# Side-chain requirements of a minibinder against the regulator Xre

An exposed β-strand offers a partner backbone hydrogen bonds that say little about sequence, so recognition must also draw on the side chains around it. This is the problem posed by a site on the transcriptional regulator Xre from Acetobacteraceae, where strands rich in aliphatic residues adjoin a helix bearing both nonpolar and acidic groups. The binder examined here is a 73-residue miniprotein with an N-terminal strand followed by helices.

Target sequence: MLAAKKIVEDLIRQSSEQEEGHAIVLLPMTDTIEAVISDLAKAGIRTIHVDHKADVDVALIRRRLKLSRRQFALWYGLEEETIKGWESGERTPDTAAKSYLRAISNRPEAVREAYAHTK

Starting binder: SEKAQVTFTWEQAPTILAILLKHIGKYPRTRRVRNIIRRLERTISLLEAGDVSAAVAAEFIAVTADTLAVLTQ

Here is the predicted structure of the unmutated complex.
């Protein structure tokens, strides 16, 4: 819809300047869309399933990395109180936060390196 | 509410539209669907001929969005 159209437009602009570009199209996964994605994947087009509403077990992610809440906050640019609220269920990560947490879970060292700054 | 992320190059654009055409072609042929099919076919032909002008790029975006709007109803 409008948001998806804007994302595709931004990608097209980037691709015209670069040989390789990225389109991020976030679509509800219906049976029809799933079949479209399957066909795209079979044709060699890169596809990733993203579940915006899937629960993110913040404590599990953090414990797997063997980090305290304070360490996790410092390493990934988060607030310790925010992490505490997510883990207790007092607050739920919004969509952007869930996406970041999933990126951390999948590629913790890459995300840490991407976030890190020189002094 | 799972979502899908798709990454592609301009060389893959005709293939994307061909796949969309396959799926929209299963729908009842309302005026909206017939218009989308015609636009997909025309845009595929232009892209396969090497036309990556701003006008073709704009139509790729528009017809893709219109197709997906139908497929997600």

All structures and binding effects described here are computed predictions, and experiments might show otherwise. Each trial is compared with the baseline, the best design up to that point. Substitutions are always in the binder, and target residues are identified as such.

## Trial 1: K3A and Y27F

K3A with Y27F leaves predicted binding about the same, and the baseline stands. On the binder strand, Ala3 keeps the backbone hydrogen bond to target Val50 and contact with target Leu26, but gives up lysine's packing against target Leu27 and Val50. In the loop, Phe27 loses only a glancing contact with target Thr32.

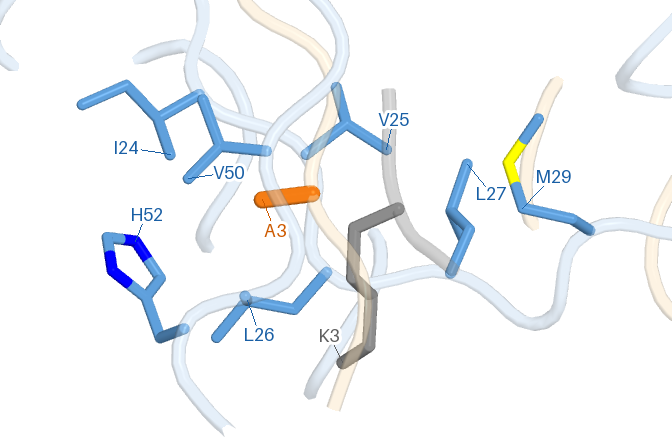
K3A is shown with the old side chain in gray, the new one in orange, and target residues including Leu26, Leu27 and Val50 in blue. Here and below, any dashes link polar atoms that lie close in one sampled model; the text counts only contacts that most of the models share.

## Trial 2: Q12R and L68P

Q12R with L68P ranks worse and is set aside. In the baseline, Gln12 of helix 1 rests on target Ile45, and Leu68 of helix 3 on target Leu27. The variant cannot be placed reliably. Proline lacks an amide hydrogen and may disrupt helix 3, although the arginine could also contribute.

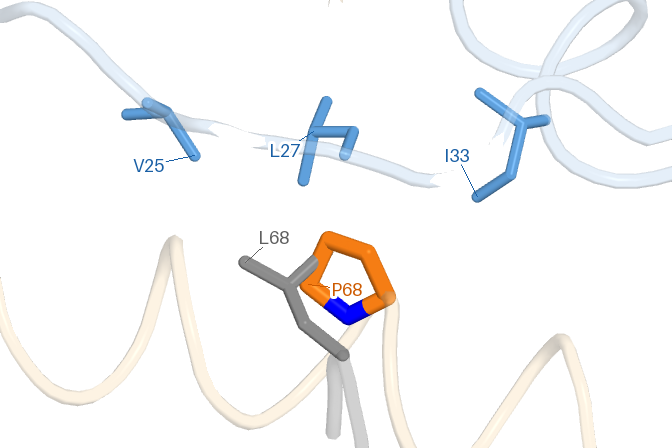
L68P is shown with target Val25, Leu27 and Ile33.

## Trial 3: K3V and Q5E

Combining K3V and Q5E makes no appreciable difference to computed binding, so neither is kept. Val3 trades lysine's packing partners for target His52, while Glu5 adds a hydrogen bond to target His22. Their backbone bonds to target Val50 and Ile48 persist and may matter more than the side chains.

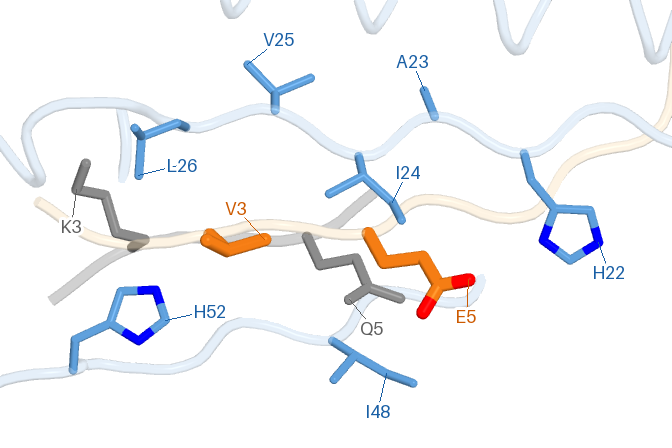
K3V and Q5E appear with target His22, Ile24, Ile48 and His52.

## Trial 4: F8L and F60D

F8L with F60D ranks level with the baseline, which is retained. Strand residue 8 exchanges packing against target Leu11 and Ala23 for a backbone bond to the latter, and residue 60 has no persistent partner in either form. The binder shifts, gaining contacts with target Leu27 and Val36 but losing others through Thr7, Leu71 and Thr72, changes that may offset one another.

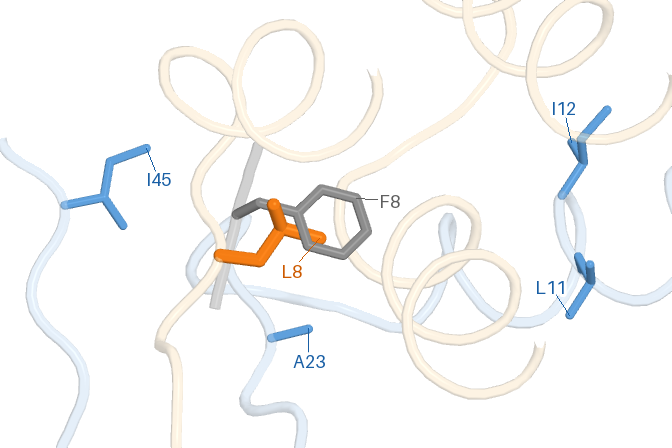
F8L is drawn with target Leu11, Ile12, Ala23 and Ile45.

## Trial 5: S1N and I19W

S1N with I19W produces a large predicted loss and is discarded. Terminal Ser1 only grazes the target, whereas Ile19 of helix 1 lies against Asp39 and Leu40 of the target helix. An indole too bulky for this junction is a plausible cause, but there is no dependable model of the variant complex to confirm it.

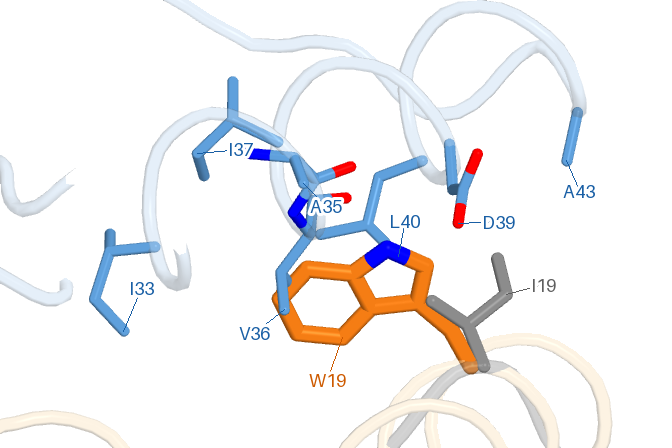
I19W is overlaid on the earlier design's pose beside target Val36, Asp39 and Leu40.

## Trial 6: V6T and F60I

With V6T and F60I, computed binding goes down sharply, and the baseline is unchanged. Val6 on the strand contacts target Leu40, while Phe60 makes no lasting contact. Threonine keeps valine's shape but brings a hydroxyl that may be costly to bury. The variant's placement is uncertain, and an effect of Ile60 on the binder's fold cannot be excluded.

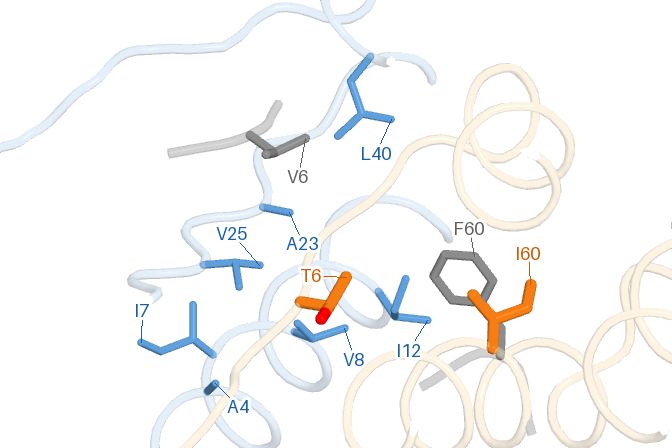
V6T and F60I are overlaid on the earlier design's pose with target Val8, Ile12, Val25 and Leu40.

## Trial 7: W10S and I19R

The W10S and I19R pair is predicted to weaken binding and is dropped. Arg19 keeps isoleucine's partners and adds a salt bridge to target Asp39. However, Ser10 loses the loop tryptophan's contact with target Ile12, and Ile16 separates from target Leu40. The ion pair apparently does not repay the lost hydrophobic packing.

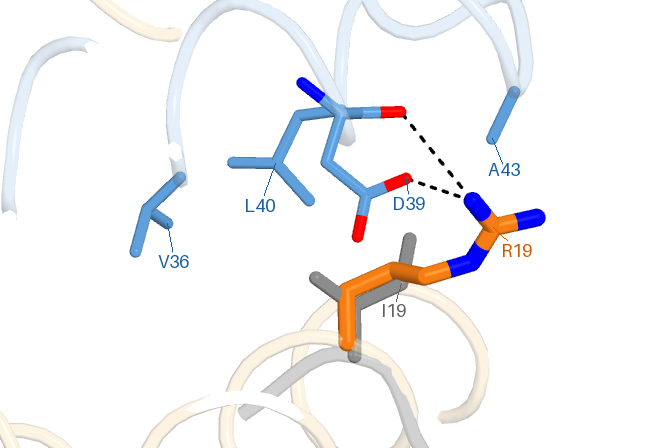
I19R is shown with target Val36, Asp39, Leu40 and Ala43.

## Trial 8: K3L and I61Y

K3L with I61Y gives a predicted gain and becomes the baseline. Leu3 packs against target Val25 in place of Leu26. In helix 3, Tyr61 gives up isoleucine's contacts with target Val8 and Ile12 and merely brushes target His22 and Ala23. Meanwhile, Ala4 and Val6 gain backbone bonds to target Leu26 and Ile24. Fuller strand pairing may explain the gain, though neither substitution can be credited alone.

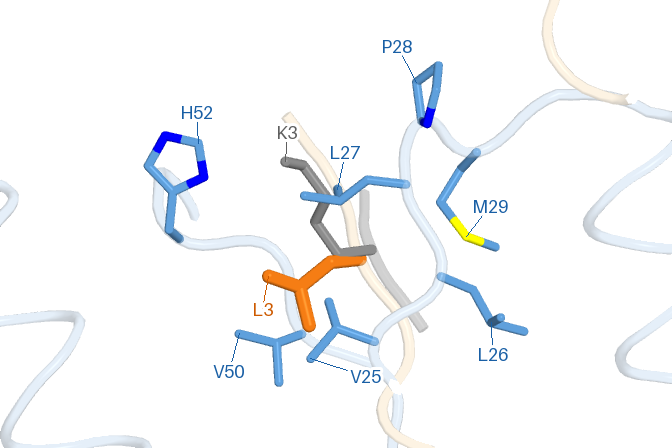
K3L appears with target Val25, Leu26, Leu27 and Val50.

## Trial 9: I16F

I16F alone is predicted to strengthen binding and is carried forward. Ile16 in helix 1 touches target Ile24, Leu40 and Ile45, whereas Phe16 lies against target Val25 and Leu40. The larger ring plausibly fills the nonpolar space between the target's strand and helix more fully. The binder strand also adjusts: Glu2 and Ala4 form backbone bonds to target Met29 and Leu27, and Leu3 transfers its packing to target Pro28.

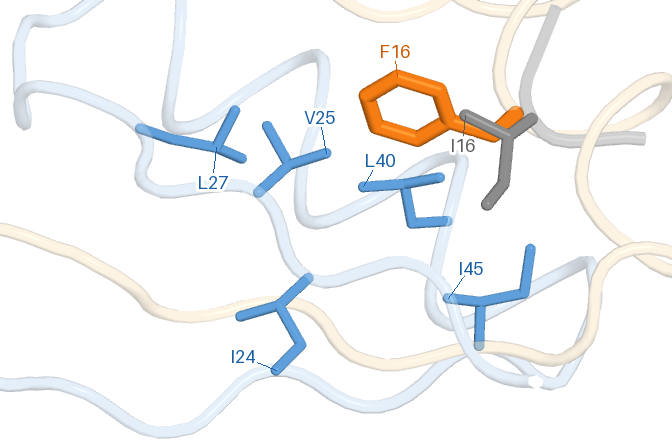
I16F is drawn with target Ile24, Val25, Leu40 and Ile45.

## Trial 10: S1L and K22N

A variant carrying S1L and K22N is predicted to bind worse and is not kept. Residue 1 remains marginal to the interface. In helix 1, Lys22 forms a salt bridge with target Asp39, which the shorter, neutral asparagine scarcely reaches. Losing that charge pair is the likelier cause, although Thr9 also loses contact with target His22.

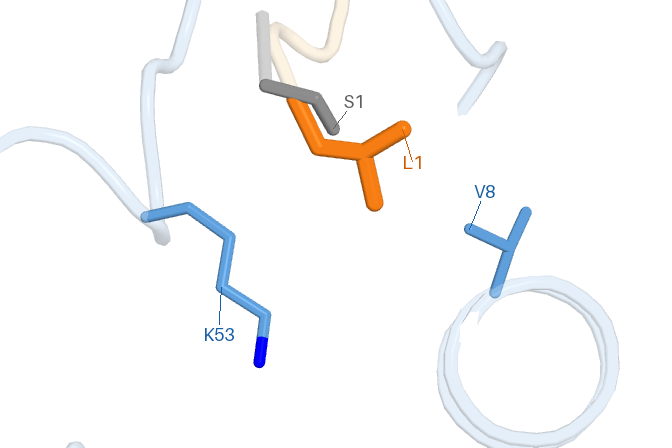
S1L is shown near target Val8 and Lys53, with the old binder overlaid on the new pose.

## Trial 11: F8M and L68V

F8M with L68V ranks better, and both enter the baseline. Met8 keeps the backbone bond and packing with target Ala23 but releases target Val25 and Ile45. Val68 meets target Pro28 where leucine met target Leu27. Elsewhere, Ala4 gains packing against target Met29 and Ile37, and Thr7 a backbone bond to target Arg46, while Tyr61 and Thr72 lose interactions. Less bulky side chains may let the strand seat more closely, but their separate effects are unresolved.

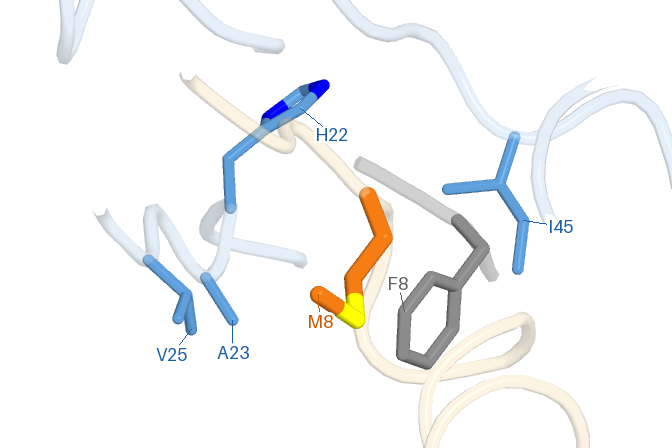
F8M appears with target His22, Ala23, Val25 and Ile45.

## Trial 12: Q5E

Q5E alone is neutral for predicted binding and is not adopted. Glutamate reproduces glutamine's packing against target Ile24 and Leu26 and its backbone bond to target Ile48. As in trial 3, this strand position seems to tolerate a negative charge.

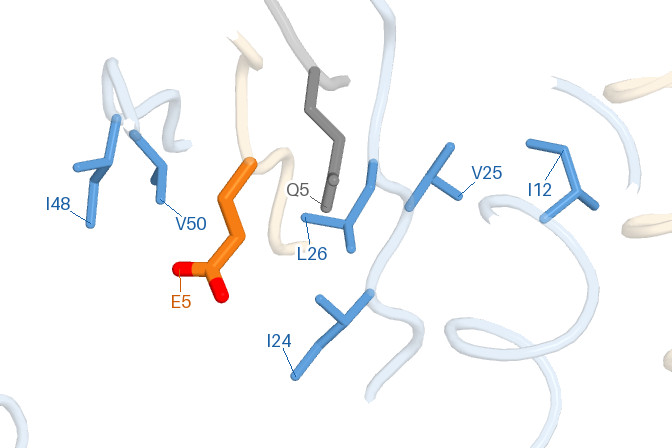
Q5E is shown with target Ile24, Leu26 and Ile48.

## Trial 13: L71I

After L71I, computed binding is essentially unchanged, and leucine stays. Both isomers pack from helix 3 against target Thr32 and Ile33. Ile71 adds a backbone hydrogen bond to that threonine, Tyr61 reaches target Ile12 and Ser16, and Asp66 pairs with target Lys5, while Leu3 leaves target His52. The contacts do not explain why these additions bring no benefit.

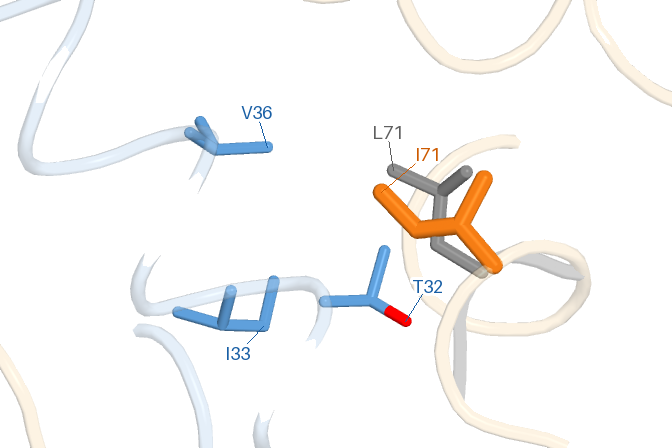
L71I is shown beside target Thr32, Ile33 and Val36, with the old binder overlaid on the new pose.

## Trial 14: L3F

L3F ranks alongside the baseline and does not replace it. Phenylalanine retains leucine's packing against target Pro28 and His52 and the backbone bond to target Val50, while Ala4 loses contact with target Met29. The extra aromatic surface finds no new partner.

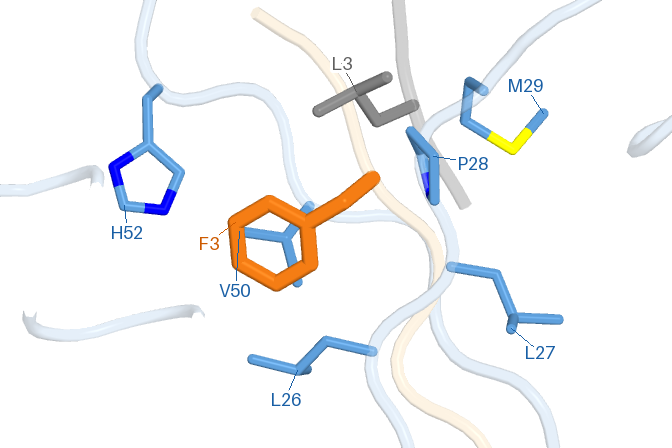
L3F is drawn with target Pro28, Met29, Val50 and His52.

## Trial 15: L3Y and Q5R

L3Y with Q5R yields neither a predicted gain nor a loss, leaving the baseline in place. Tyr3 adds contact with target Leu27, Ala4 again parts from target Met29, and Arg5 keeps all of glutamine's partners. Position 5 appears to accept either charge, perhaps because it packs through the methylene groups these side chains share.

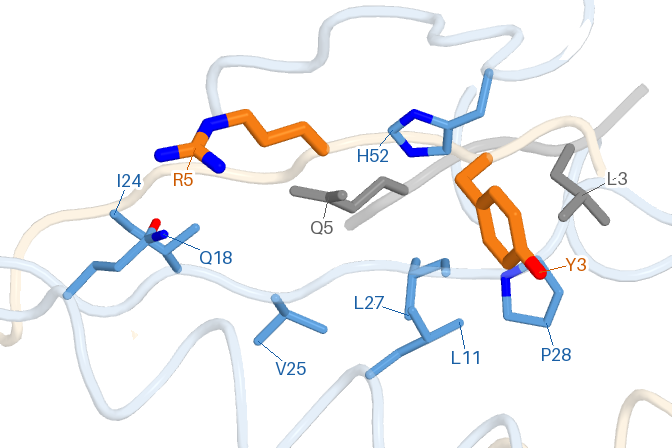
L3Y and Q5R appear with target Ile24, Leu27, Pro28 and His52.

## Trial 16: V6L and T15M

V6L with T15M ranks far worse and is rejected. Leu6 retains valine's packing against target Leu27, Leu40 and Thr47, while residue 15 in helix 1 moves from target Ile45 to Ala43. Nearby, Thr7 and Gln12 lose hydrogen bonds to the backbone of target Arg46 and Gly44, and Met8 stops packing against target Ala23. The longer leucine may lever its neighbours away, although Met15 could share responsibility.

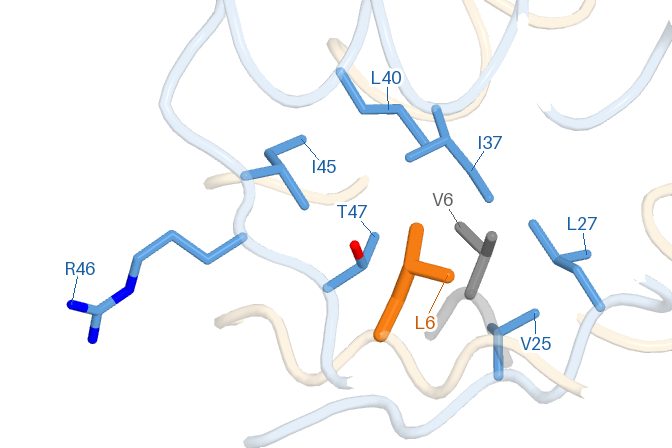
V6L is shown with target Val25, Leu27, Leu40 and Thr47.

## Trial 17: L3K and Y27S

With L3K and Y27S, predicted binding holds steady, and neither is retained. Lys3 loses packing against target Pro28 and His52 but preserves the backbone bond to target Val50. Ser27 forfeits only a faint contact with target Thr32. That lysine returns without evident cost suggests that leucine is not essential in this background.

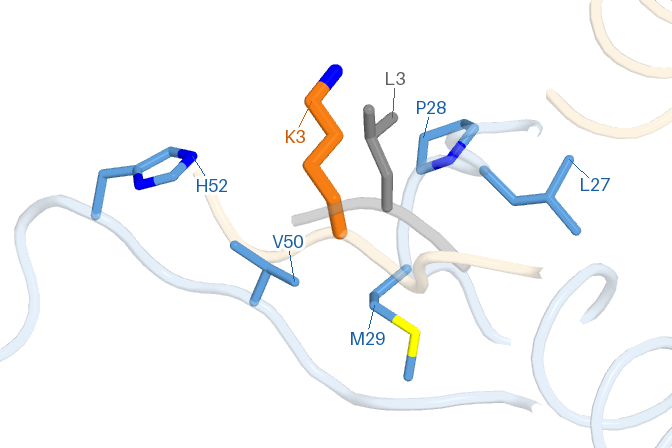
L3K is drawn with target Pro28, Val50 and His52.

## Trial 18: E2W and M8Q

E2W with M8Q gives a predicted loss, so the baseline stands. Near the N-terminus, Trp2 removes a like-charge approach to target Asp51 and adds packing against target Val50. Gln8 keeps methionine's interactions with target Ala23. These contacts do not account for the loss, though the cost of desolvating a polar amide at position 8 is one possibility.

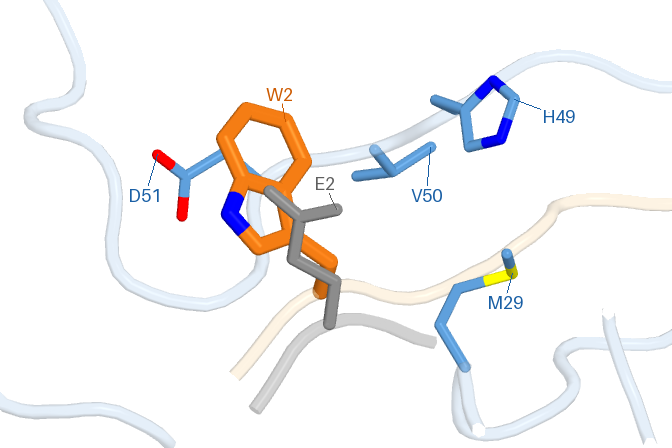
E2W appears with target Met29, His49, Val50 and Asp51.

## The resulting design and the preferences of the site

The best design overall is that of trial 11, which carries K3L, F8M, I16F, I61Y and L68V and ranks far better than the start.

Final binder: SELAQVTMTWEQAPTFLAILLKHIGKYPRTRRVRNIIRRLERTISLLEAGDVSAAVAAEFYAVTADTVAVLTQ

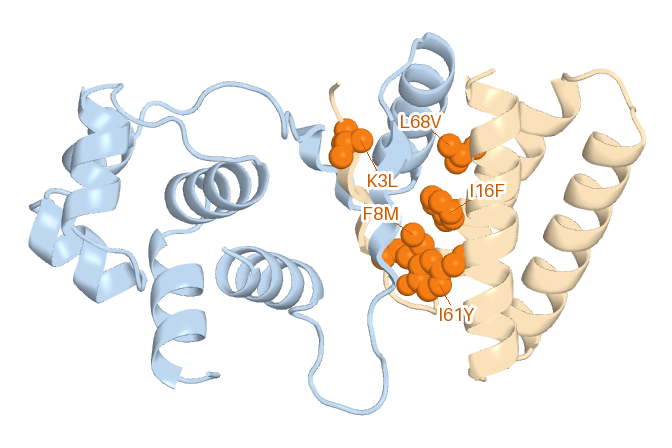
The whole final complex is shown with the target in pale blue, the binder in pale orange, and side chains that differ from the start as orange spheres.

The predictions favor a binder whose residues 2 to 8 pair through their backbone with target segments Ala23 to Met29 and Arg46 to Val50. Along this strand they favor a compact valine at position 6, facing target Leu27, Leu40 and Thr47, and a nonpolar residue such as methionine at position 8. Positions 3 and 5 accept varied side chains, including charged ones.

In helix 1, the clearest preference is for phenylalanine at position 16, against target Val25 and Leu40. Beside it, the predictions favor a medium-sized aliphatic residue at 19 and a positive charge at 22 to meet target Asp39. Trp10 and, in helix 3, Phe60, Tyr61, Val68, Leu71 and Thr72 complete a largely hydrophobic contact surface, with isoleucine equally acceptable at 71.

The predictions disfavor a polar or longer residue at 6, glutamine at 8, serine at 10, tryptophan or arginine at 19, loss of the charge at 22, and proline at 68. Each of these cautions is inferred from paired substitutions and is less secure than the preference for Phe16.